Target, a kinesin light chain sequence from an unclassified Rotaria: MKDYSKSLDYFQKCLTIYQQTLPERHPNQAITYSNIGDIHRLIGDYEKAIEFHRKALNIQENVQCNPLDCATTYINLGETYRQMKDYTTALTYYEKGLEIRENKLPKNHPDLAVVYHNLSKLYLSTRQYNMAMKNVQQAVEIAQEKLPSNHPHVLEYKETFEKIRKKM

Starting design, an 84-residue minibinder: MEEKKRKVREIVERLAEEGMLPESYANYSDEEIAELANLAARIIEAVLEDSDEVYDVIAEAQKNGITADYLFKVSDNYMYSLIH

This is the structural model for those sequences.
Amino acid sequence: MKDYSKSLDYFQKCLTIYQQTLPERHPNQAITYSNIGDIHRLIGDYEKAIEFHRKALNIQENVQCNPLDCATTYINLGETYRQMKDYTTALTYYEKGLEIRENKLPKNHPDLAVVYHNLSKLYLSTRQYNMAMKNVQQAVEIAQEKLPSNHPHVLEYKETFEKIRKKM
Amino acid sequence: MEEKKRKVREIVERLAEEGMLPESYANYSDEEIAELANLAARIIEAVLEDSDEVYDVIAEAQKNGITADYLFKVSDNYMYSLIH
């Protein structure tokens, strides 16, 4: 609770500073909205999480920005909707974010593994075990190639793999 | 200090790879990373205190060739990393 409160305070005050300065700060506003949204998701306030992530998208889609920023916001929205158990909406946002990342990043990039892992959790929750296994295997392969064996993502993706394997 | 430098180097390397910072930031020396980490820490403190010193830090960064938007990308990512 304390760490989230301090972080929220910081990012909200940053928004005030960014609003007082001109366009060079617009991408930072979107990133800051996305960070606030992510904190609300971690707290479990999904309505506020969606509100702030949509504010980030509004900036990113209406001003020229780095497409990978937009992809991150889509993936974060997907995570929020998945945690709300709105799997249809979550899948739509994951697919939007995945399309951008696949076009902009190497096929073995760790940020692609994040999306594959998120998709695997969604397919596990919707009992689509073949699709869940396909995606988690891709996430594990990338993480094992690019990250140390004790990296939190490697451990997390392998844990998800075992959960899916047990259901099959 | 040493952990702060390590986190800032990790942040700038990641952001440069993603095209969110110029590639030159990934090639910063240890001294340049230490200076950036100090500026980022001062930004965070000034923001949390509602201090107008934030504008003085921005001006100092500009003298060192660091634009305000890039400085805040580093400080924001540093702050975010403390909750993950």

The site is largely helical. Binder helices 3 and 5 cover a nonpolar and aromatic patch around target Tyr10, Phe11, Cys14 and Ile17, with the binder's C-terminus near target Tyr4 and Asp38. Binder helix 1 and the following loop reach a second patch around target Asn66, Asp69, His109 and Asp111. All structures and outcomes are computed, and none has been tested experimentally. Each variant is made from, and compared with, the best design so far, called the incumbent.

Variant 1 combines D76S and I83V in helix 5. Binder Asp76 packs on target Tyr10 and Phe11 and hydrogen-bonds to Tyr10 and Tyr18, while binder Ile83 contacts target Tyr4, Ser7 and Ile39. The pair is predicted to strengthen binding and becomes the incumbent. Ser76 retains only target Phe11, and Val83 only target Tyr4. Removing a carboxylate from aromatic surroundings may outweigh the lost contacts, but neither substitution is isolated.

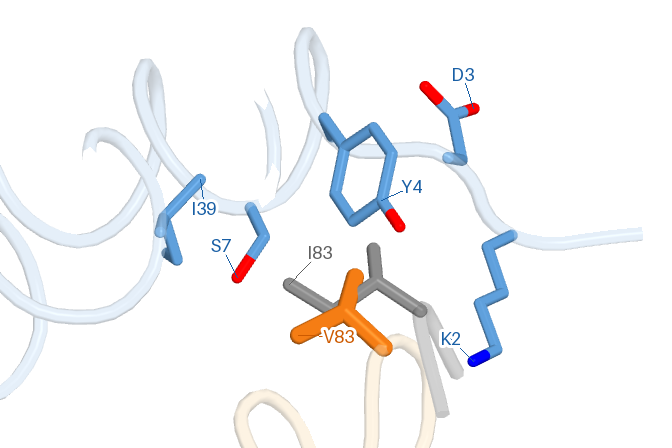
I83V near target Tyr4, Ser7 and Ile39, with the old side chain gray, the new one orange and target residues blue. These views use one predicted model apiece and draw its polar contacts as dashes; a bond that most other predictions lack is treated as absent in the text.

Variant 2 carries L48I, F72L, Y80W and V83L. On the target, the original residues contact Lys6, Asp9, Tyr10 and Lys13 (Leu48), Cys14 and Tyr18 (Phe72), Asn35 and Asp38 (Tyr80), and Tyr4 (Val83). The set is predicted to destabilize the complex severely. No reliable binding geometry emerges, so the cause cannot be traced.

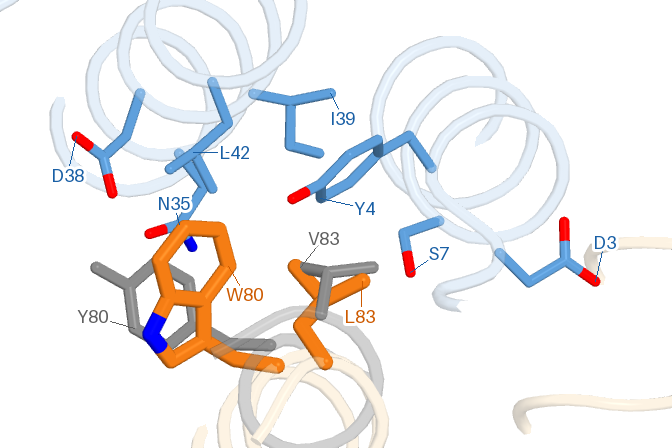
Y80W and V83L with target Tyr4, Asn35, Asp38 and Ile39.

Variant 3 makes I44M and V47T in helix 3, where both residues rest on target Tyr10 and Val47 also meets target Lys13 and Ile17. Binding is predicted to weaken. The contacts are unchanged and do not explain this, although a flexible methionine or a polar threonine may suit the surface less well.

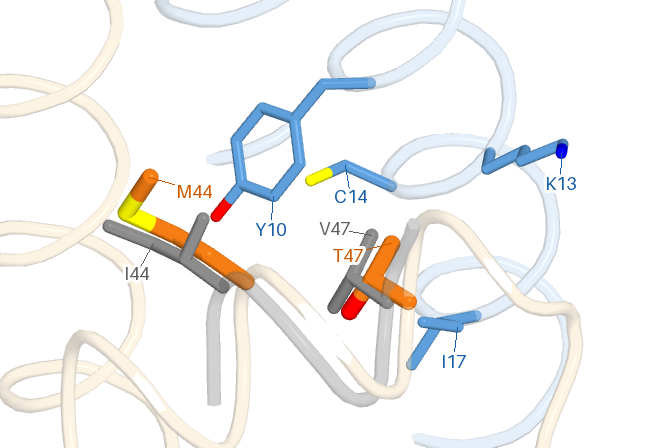
I44M and V47T beside target Tyr10, Lys13 and Ile17.

Variant 4 pairs E18L with K63E. Binder Glu18 lies against target Leu68, close to the like-charged target Asp111, whereas binder Lys63 has no persistent contact. These substitutions are predicted to stabilize the complex and are carried forward. Leu18 packs on target Leu68, its backbone hydrogen-bonds to target Asn66, and binder Arg14 gains a salt bridge to target Asp111. Relief of charge repulsion is plausible, though Glu63, still without contacts, could also contribute.

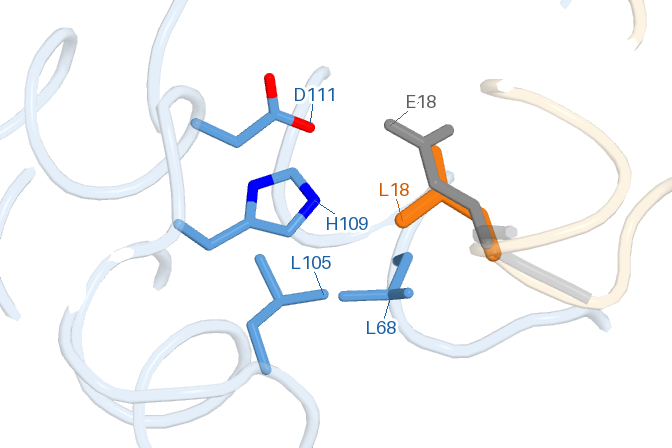
E18L among target Leu68, Leu105, His109 and Asp111.

Variant 5 introduces V83K where the binder's valine touches target Tyr4. Predicted binding weakens sharply. Lys83 still reaches that tyrosine but finds no salt bridge, suggesting that a long, charged side chain is poorly accommodated here.

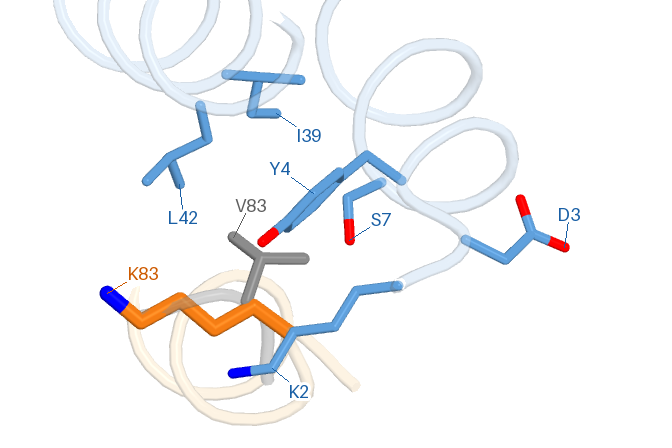
V83K near target Lys2, Tyr4 and Ile39.

In variant 6, D69Y replaces a helix 5 aspartate that hydrogen-bonds to target Asn28. The substitution is predicted to weaken binding. Tyr69 packs on target His26 and Asn28 without that bond, and binder Val54 loses target Ile17. The added packing apparently does not compensate.

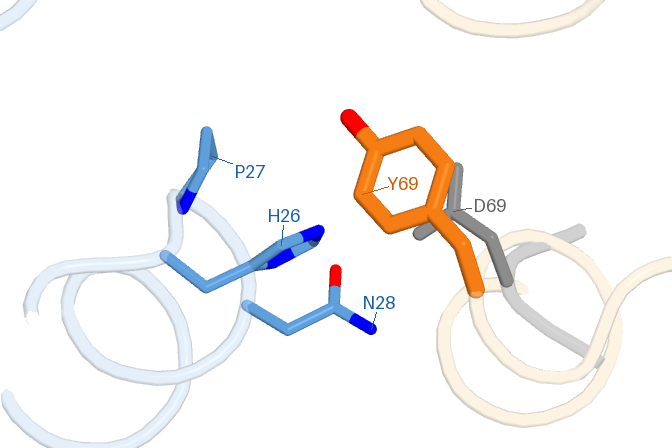
D69Y beside target His26, Pro27 and Asn28.

Variant 7 makes I44F at the binder's contact with target Tyr10. Marked destabilization of the complex is predicted. Phe44 keeps the contact, but helix 5 changes partners: binder Asp69 gains a backbone hydrogen bond to target Asn28 and binder Phe72 reaches target Ile17, while binder Met79 loses target Lys6 and its backbone bond to Ser7. The bulky ring may displace the neighboring interface.

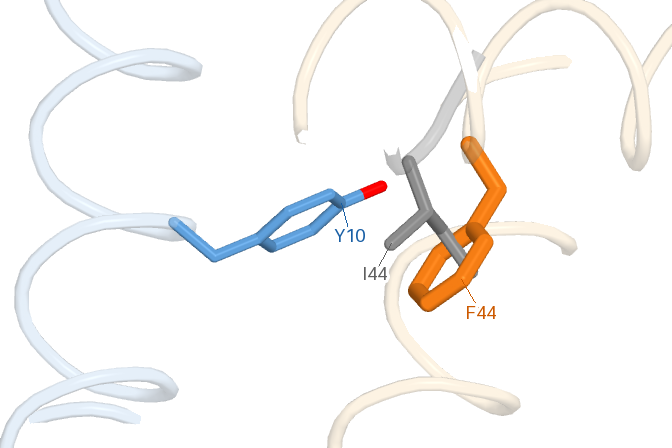
I44F against target Tyr10.

Variant 8 combines E17M, L18M, I44V and F72H. The original residues engage target His109 (Glu17), Asn66 and Leu68 (Leu18), Tyr10 (Ile44), and Cys14 and Tyr18 (Phe72). Together the substitutions are predicted to weaken binding greatly. With both patches altered and the binder's placement uncertain, no single cause can be assigned.

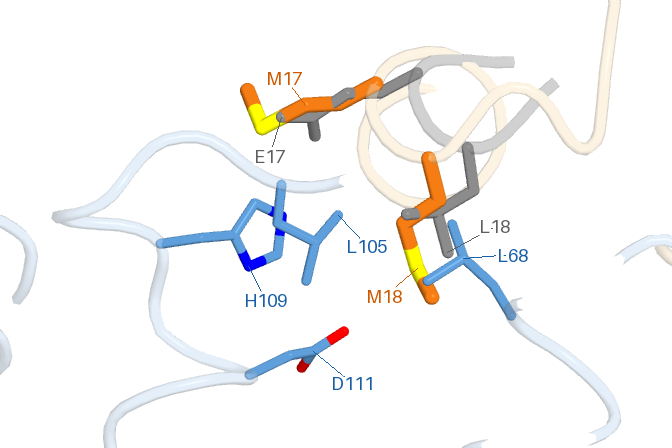
E17M and L18M near target Leu68, His109 and Asp111.

Variant 9 carries L18I, at the contact with target Asn66 and Leu68, and V47Y, at the contact with target Tyr10, Lys13 and Ile17. The complex is predicted to be strongly destabilized. Tyr47 packs on target Tyr10, Cys14 and Ile17 and hydrogen-bonds to target Tyr18, while binder Phe72 gains target Asn28 and Ile31. However, Ile18 disengages, binder Arg14 loses its salt bridge, and binder Met20 loses target Asn66 and Leu68. Either substitution could be pulling the binder off the second patch.

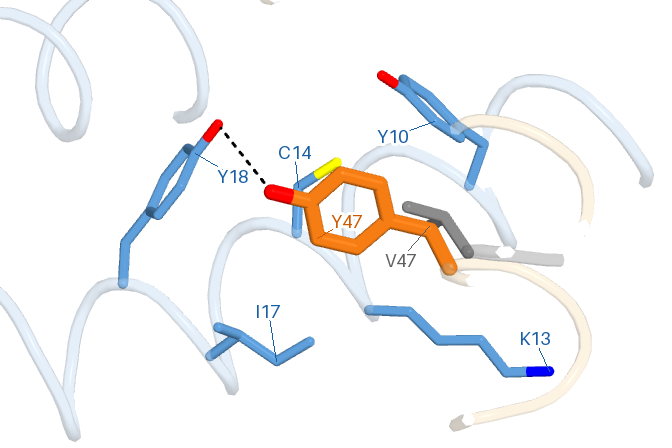
V47Y among target Tyr10, Cys14, Ile17 and Tyr18.

Variant 10 makes R14Y, E17N, L48I and S75N. Binder Arg14 pairs with target Asp111, Glu17 and Ser75 hydrogen-bond to target His109 and Tyr10 respectively, and Leu48 spans target Lys6, Asp9, Tyr10 and Lys13. Much weaker binding is predicted. Tyr14 and Asn17 make no lasting contact, Ile48 keeps only a backbone bond to target Lys13, and Asn75 just grazes target Tyr10. Binder Tyr55 gains target Thr21, but binder Leu18 and Met20 both leave target Leu68. Losses across both patches probably account for the result.

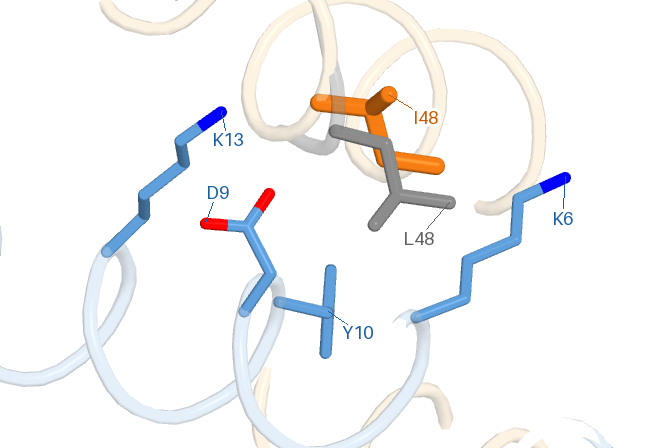
L48I beside target Lys6, Asp9, Tyr10 and Lys13.

Variant 11 combines E17D, F72Y, Y80H and V83T, at positions contacting target His109, Cys14 and Tyr18, Asn35 and Asp38, and Tyr4, respectively. The combination is predicted to destabilize the complex. Tyr72 adds target Asn28, Ile31 and a hydrogen bond to Thr32, His80 adds target Phe11, and Thr83 stays on target Tyr4. The shorter Asp17 loses its partner, however, and binder Arg14, Leu18 and Met20 also shed contacts. These losses, with binder Lys7 now near the like-charged target Lys6, may outweigh the gains.

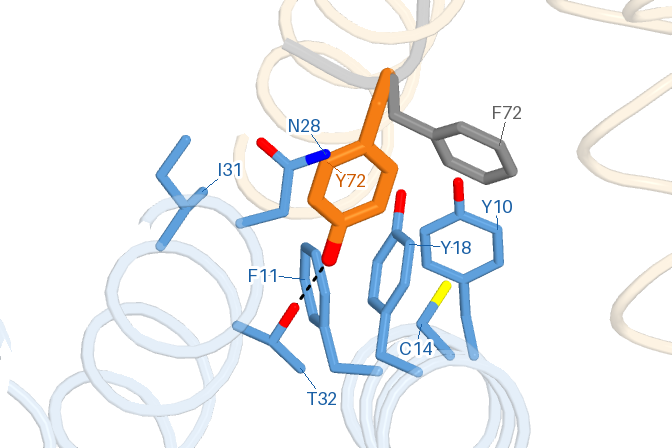
F72Y with target Cys14, Tyr18, Asn28, Ile31 and Thr32.

Variant 12 pairs L18Y with V83I, where the leucine meets target Asn66 and Leu68 and the valine meets target Tyr4. Predicted binding is essentially unchanged, and the incumbent stays. Tyr18 of the binder adds target Leu105 and a hydrogen bond to Asp111, and Ile83 adds target Ile39. These gains may be offset as binder Arg14 approaches the like-charged target Arg101 and binder Met79 loses its backbone bond to target Ser7.

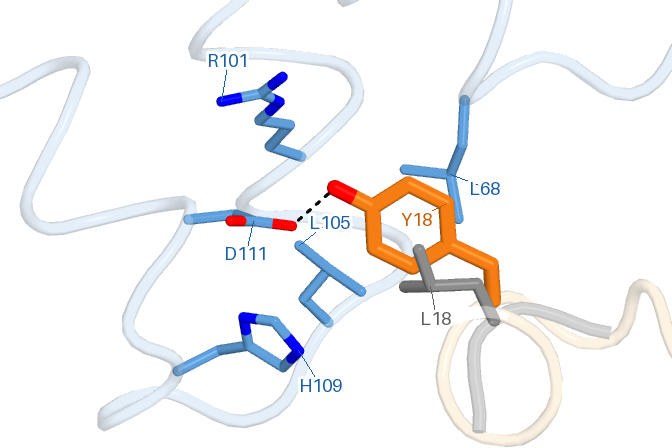
L18Y among target Leu68, Arg101, Leu105 and Asp111.

Variant 13 makes K4M at a helix 1 position with no persistent target contact. It is predicted to strengthen binding and becomes the incumbent. Met4 also stays clear of the target, so contacts offer no explanation. An effect on the binder's own helix or charge is possible.

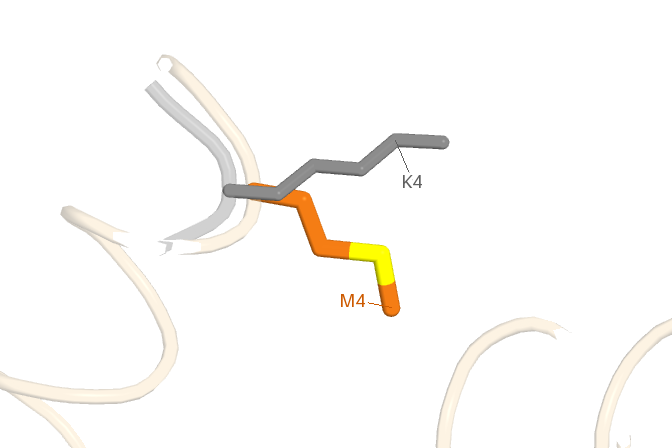
K4M, with no target residue close enough to be drawn.

Variant 14 carries I44F, L48Y, S76L and M79D. Binder Ile44, Leu48 and Met79 all pack on target Tyr10, and binder Ser76 and Met79 touch target Phe11. The set is predicted to destabilize the complex profoundly. No dependable docked arrangement results. Added bulk and a carboxylate on the aromatic patch are plausible causes, and I44F is already unfavorable alone.

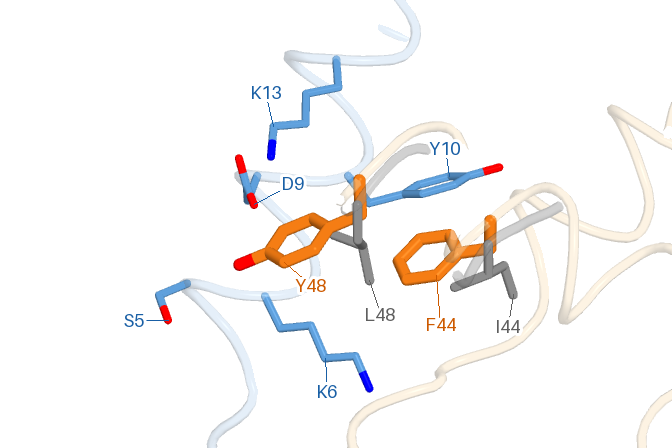
I44F and L48Y laid onto the earlier design's pose, near target Lys6, Tyr10 and Lys13.

Variant 15 combines R14Y, M20K, I43L and Y70E. Binder Arg14 forms a salt bridge with target Asp111, Met20 packs on target Asn66, Leu68 and Asp69, and binder Ile43 and Tyr70 lack steady contacts. Binding is predicted to strengthen, and all four substitutions are kept. Tyr14 packs on and hydrogen-bonds to target Asp111, while Lys20 retains target Asn66 and forms a salt bridge with target Asp69. Leu43 brushes target Tyr10, Glu70 makes no contact, and binder Ser75 loses its bond to that tyrosine. Pairing with the two aspartates may explain the gain, but no substitution is isolated, and Tyr14's failure to engage in variant 10 suggests that context matters.

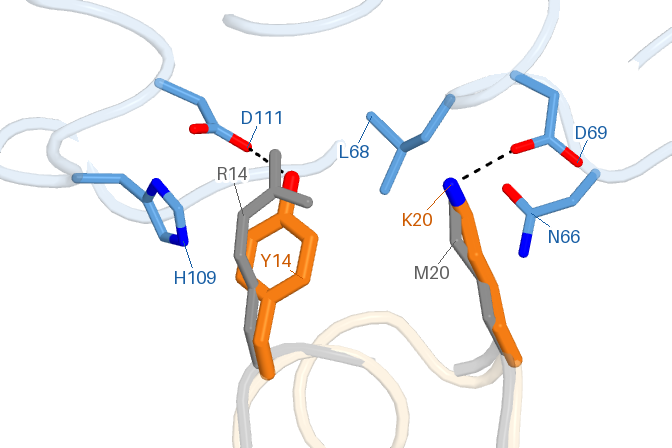
R14Y and M20K with target Asn66, Asp69 and Asp111.

Variant 16 makes K20R, D50Q, Y80M and V83F. Binder Lys20 and Asp50 form salt bridges with target Asp69 and Lys13, Tyr80 hydrogen-bonds to target Asp38, and Val83 contacts target Lys2 and Tyr4. The substitutions are predicted to weaken binding. Arg20 keeps its bridge, but Gln50 and Met80 lose their predecessors' polar interactions. Met80 gains target Phe11 and Ile39, and Phe83 spreads to target Asp3, Ser7 and Ile39, while binder Met79 loses its bond to target Ser7 and His84 leaves target Leu42. Broader packing seems a poor substitute for the polar pairs.

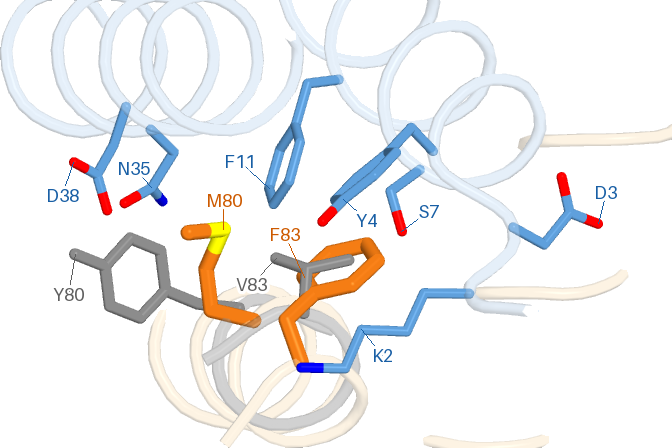
Y80M and V83F near target Tyr4, Phe11, Asn35 and Asp38.

In variant 17, E17Y replaces the binder glutamate that hydrogen-bonds to target His109. Destabilization of the complex is predicted. Tyr17 packs on target Pro106 and His109 without the hydrogen bond, suggesting that the polar interaction is worth more than ring packing here.

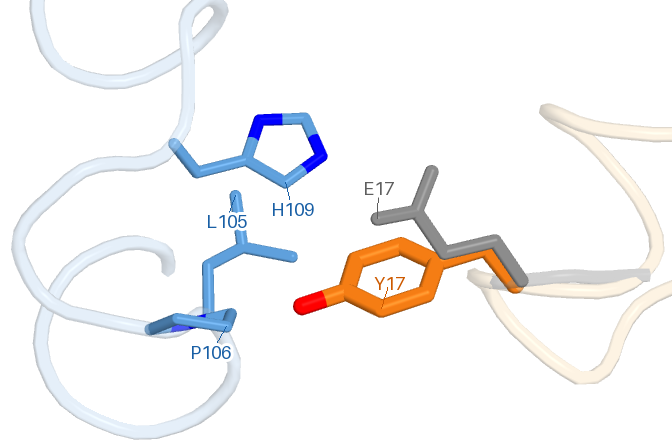
E17Y beside target Leu105, Pro106 and His109.

Variant 18 pairs K20R with V83L. Binder Lys20 contacts target Asn66 and Asp69, and Val83 packs on target Tyr4 with a backbone hydrogen bond to target Lys2. The pair is predicted to weaken binding. Arg20 keeps only the salt bridge. Leu83 adds target Ser7, Ile39 and Leu42 but loses the backbone bond, and binder His84 loses its hydrogen bond to target Asp38. The larger residue may shift the C-terminus, though K20R could share responsibility.

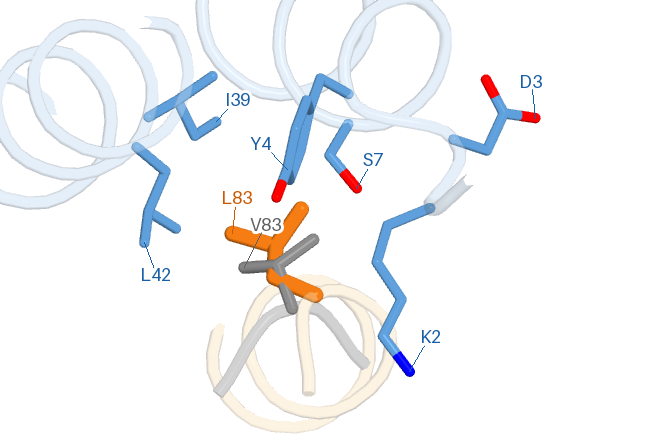
V83L among target Lys2, Tyr4, Ser7, Ile39 and Leu42.

The overall best is variant 15, which carries K4M, R14Y, E18L, M20K, I43L, K63E, Y70E, D76S and I83V. Its interface is modelled with confidence, and it is predicted to bind much more strongly than the starting design.

Final design: MEEMKRKVREIVEYLAELGKLPESYANYSDEEIAELANLAARLIEAVLEDSDEVYDVIAEAQENGITADELFKVSSNYMYSLVH

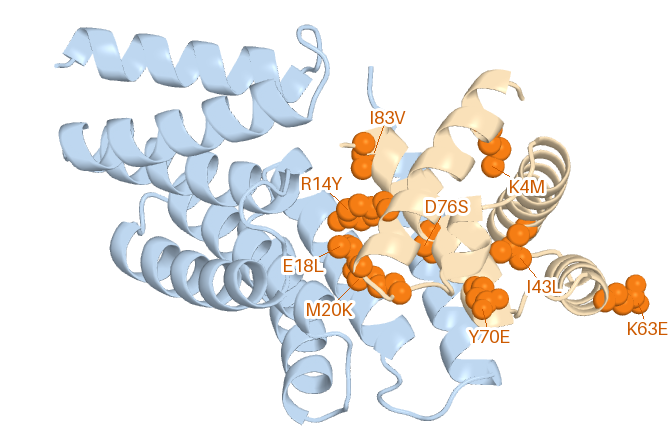
The final complex, with the target pale blue, the binder pale orange and side chains that differ from the start as orange spheres.

The predictions favor a binder that holds both patches at once. Around target Tyr10, Phe11, Cys14 and Ile17, they favor retaining the nonpolar binder residues Ile44, Val47, Leu48, Phe72 and Met79, with a small, neutral serine at 76. The favored polar contacts around this core join binder Asp50 to target Lys13, binder Asp69 to target Asn28, and binder Tyr80 and His84 to target Asp38. A compact nonpolar residue suits binder position 83, beside target Tyr4.

At the second patch, the predictions favor binder Glu17 for target His109, an uncharged residue such as leucine at 18 for target Leu68, Lys20 for target Asp69, and a hydrogen-bond donor at 14 for target Asp111. Many of these preferences rest on combined substitutions. The clearest things to avoid are phenylalanine at binder position 44, lysine at 83, and tyrosine in place of the hydrogen-bonding carboxylates at 17 and 69. More generally, extra packing is not favored when it costs established polar contacts or loosens the other patch.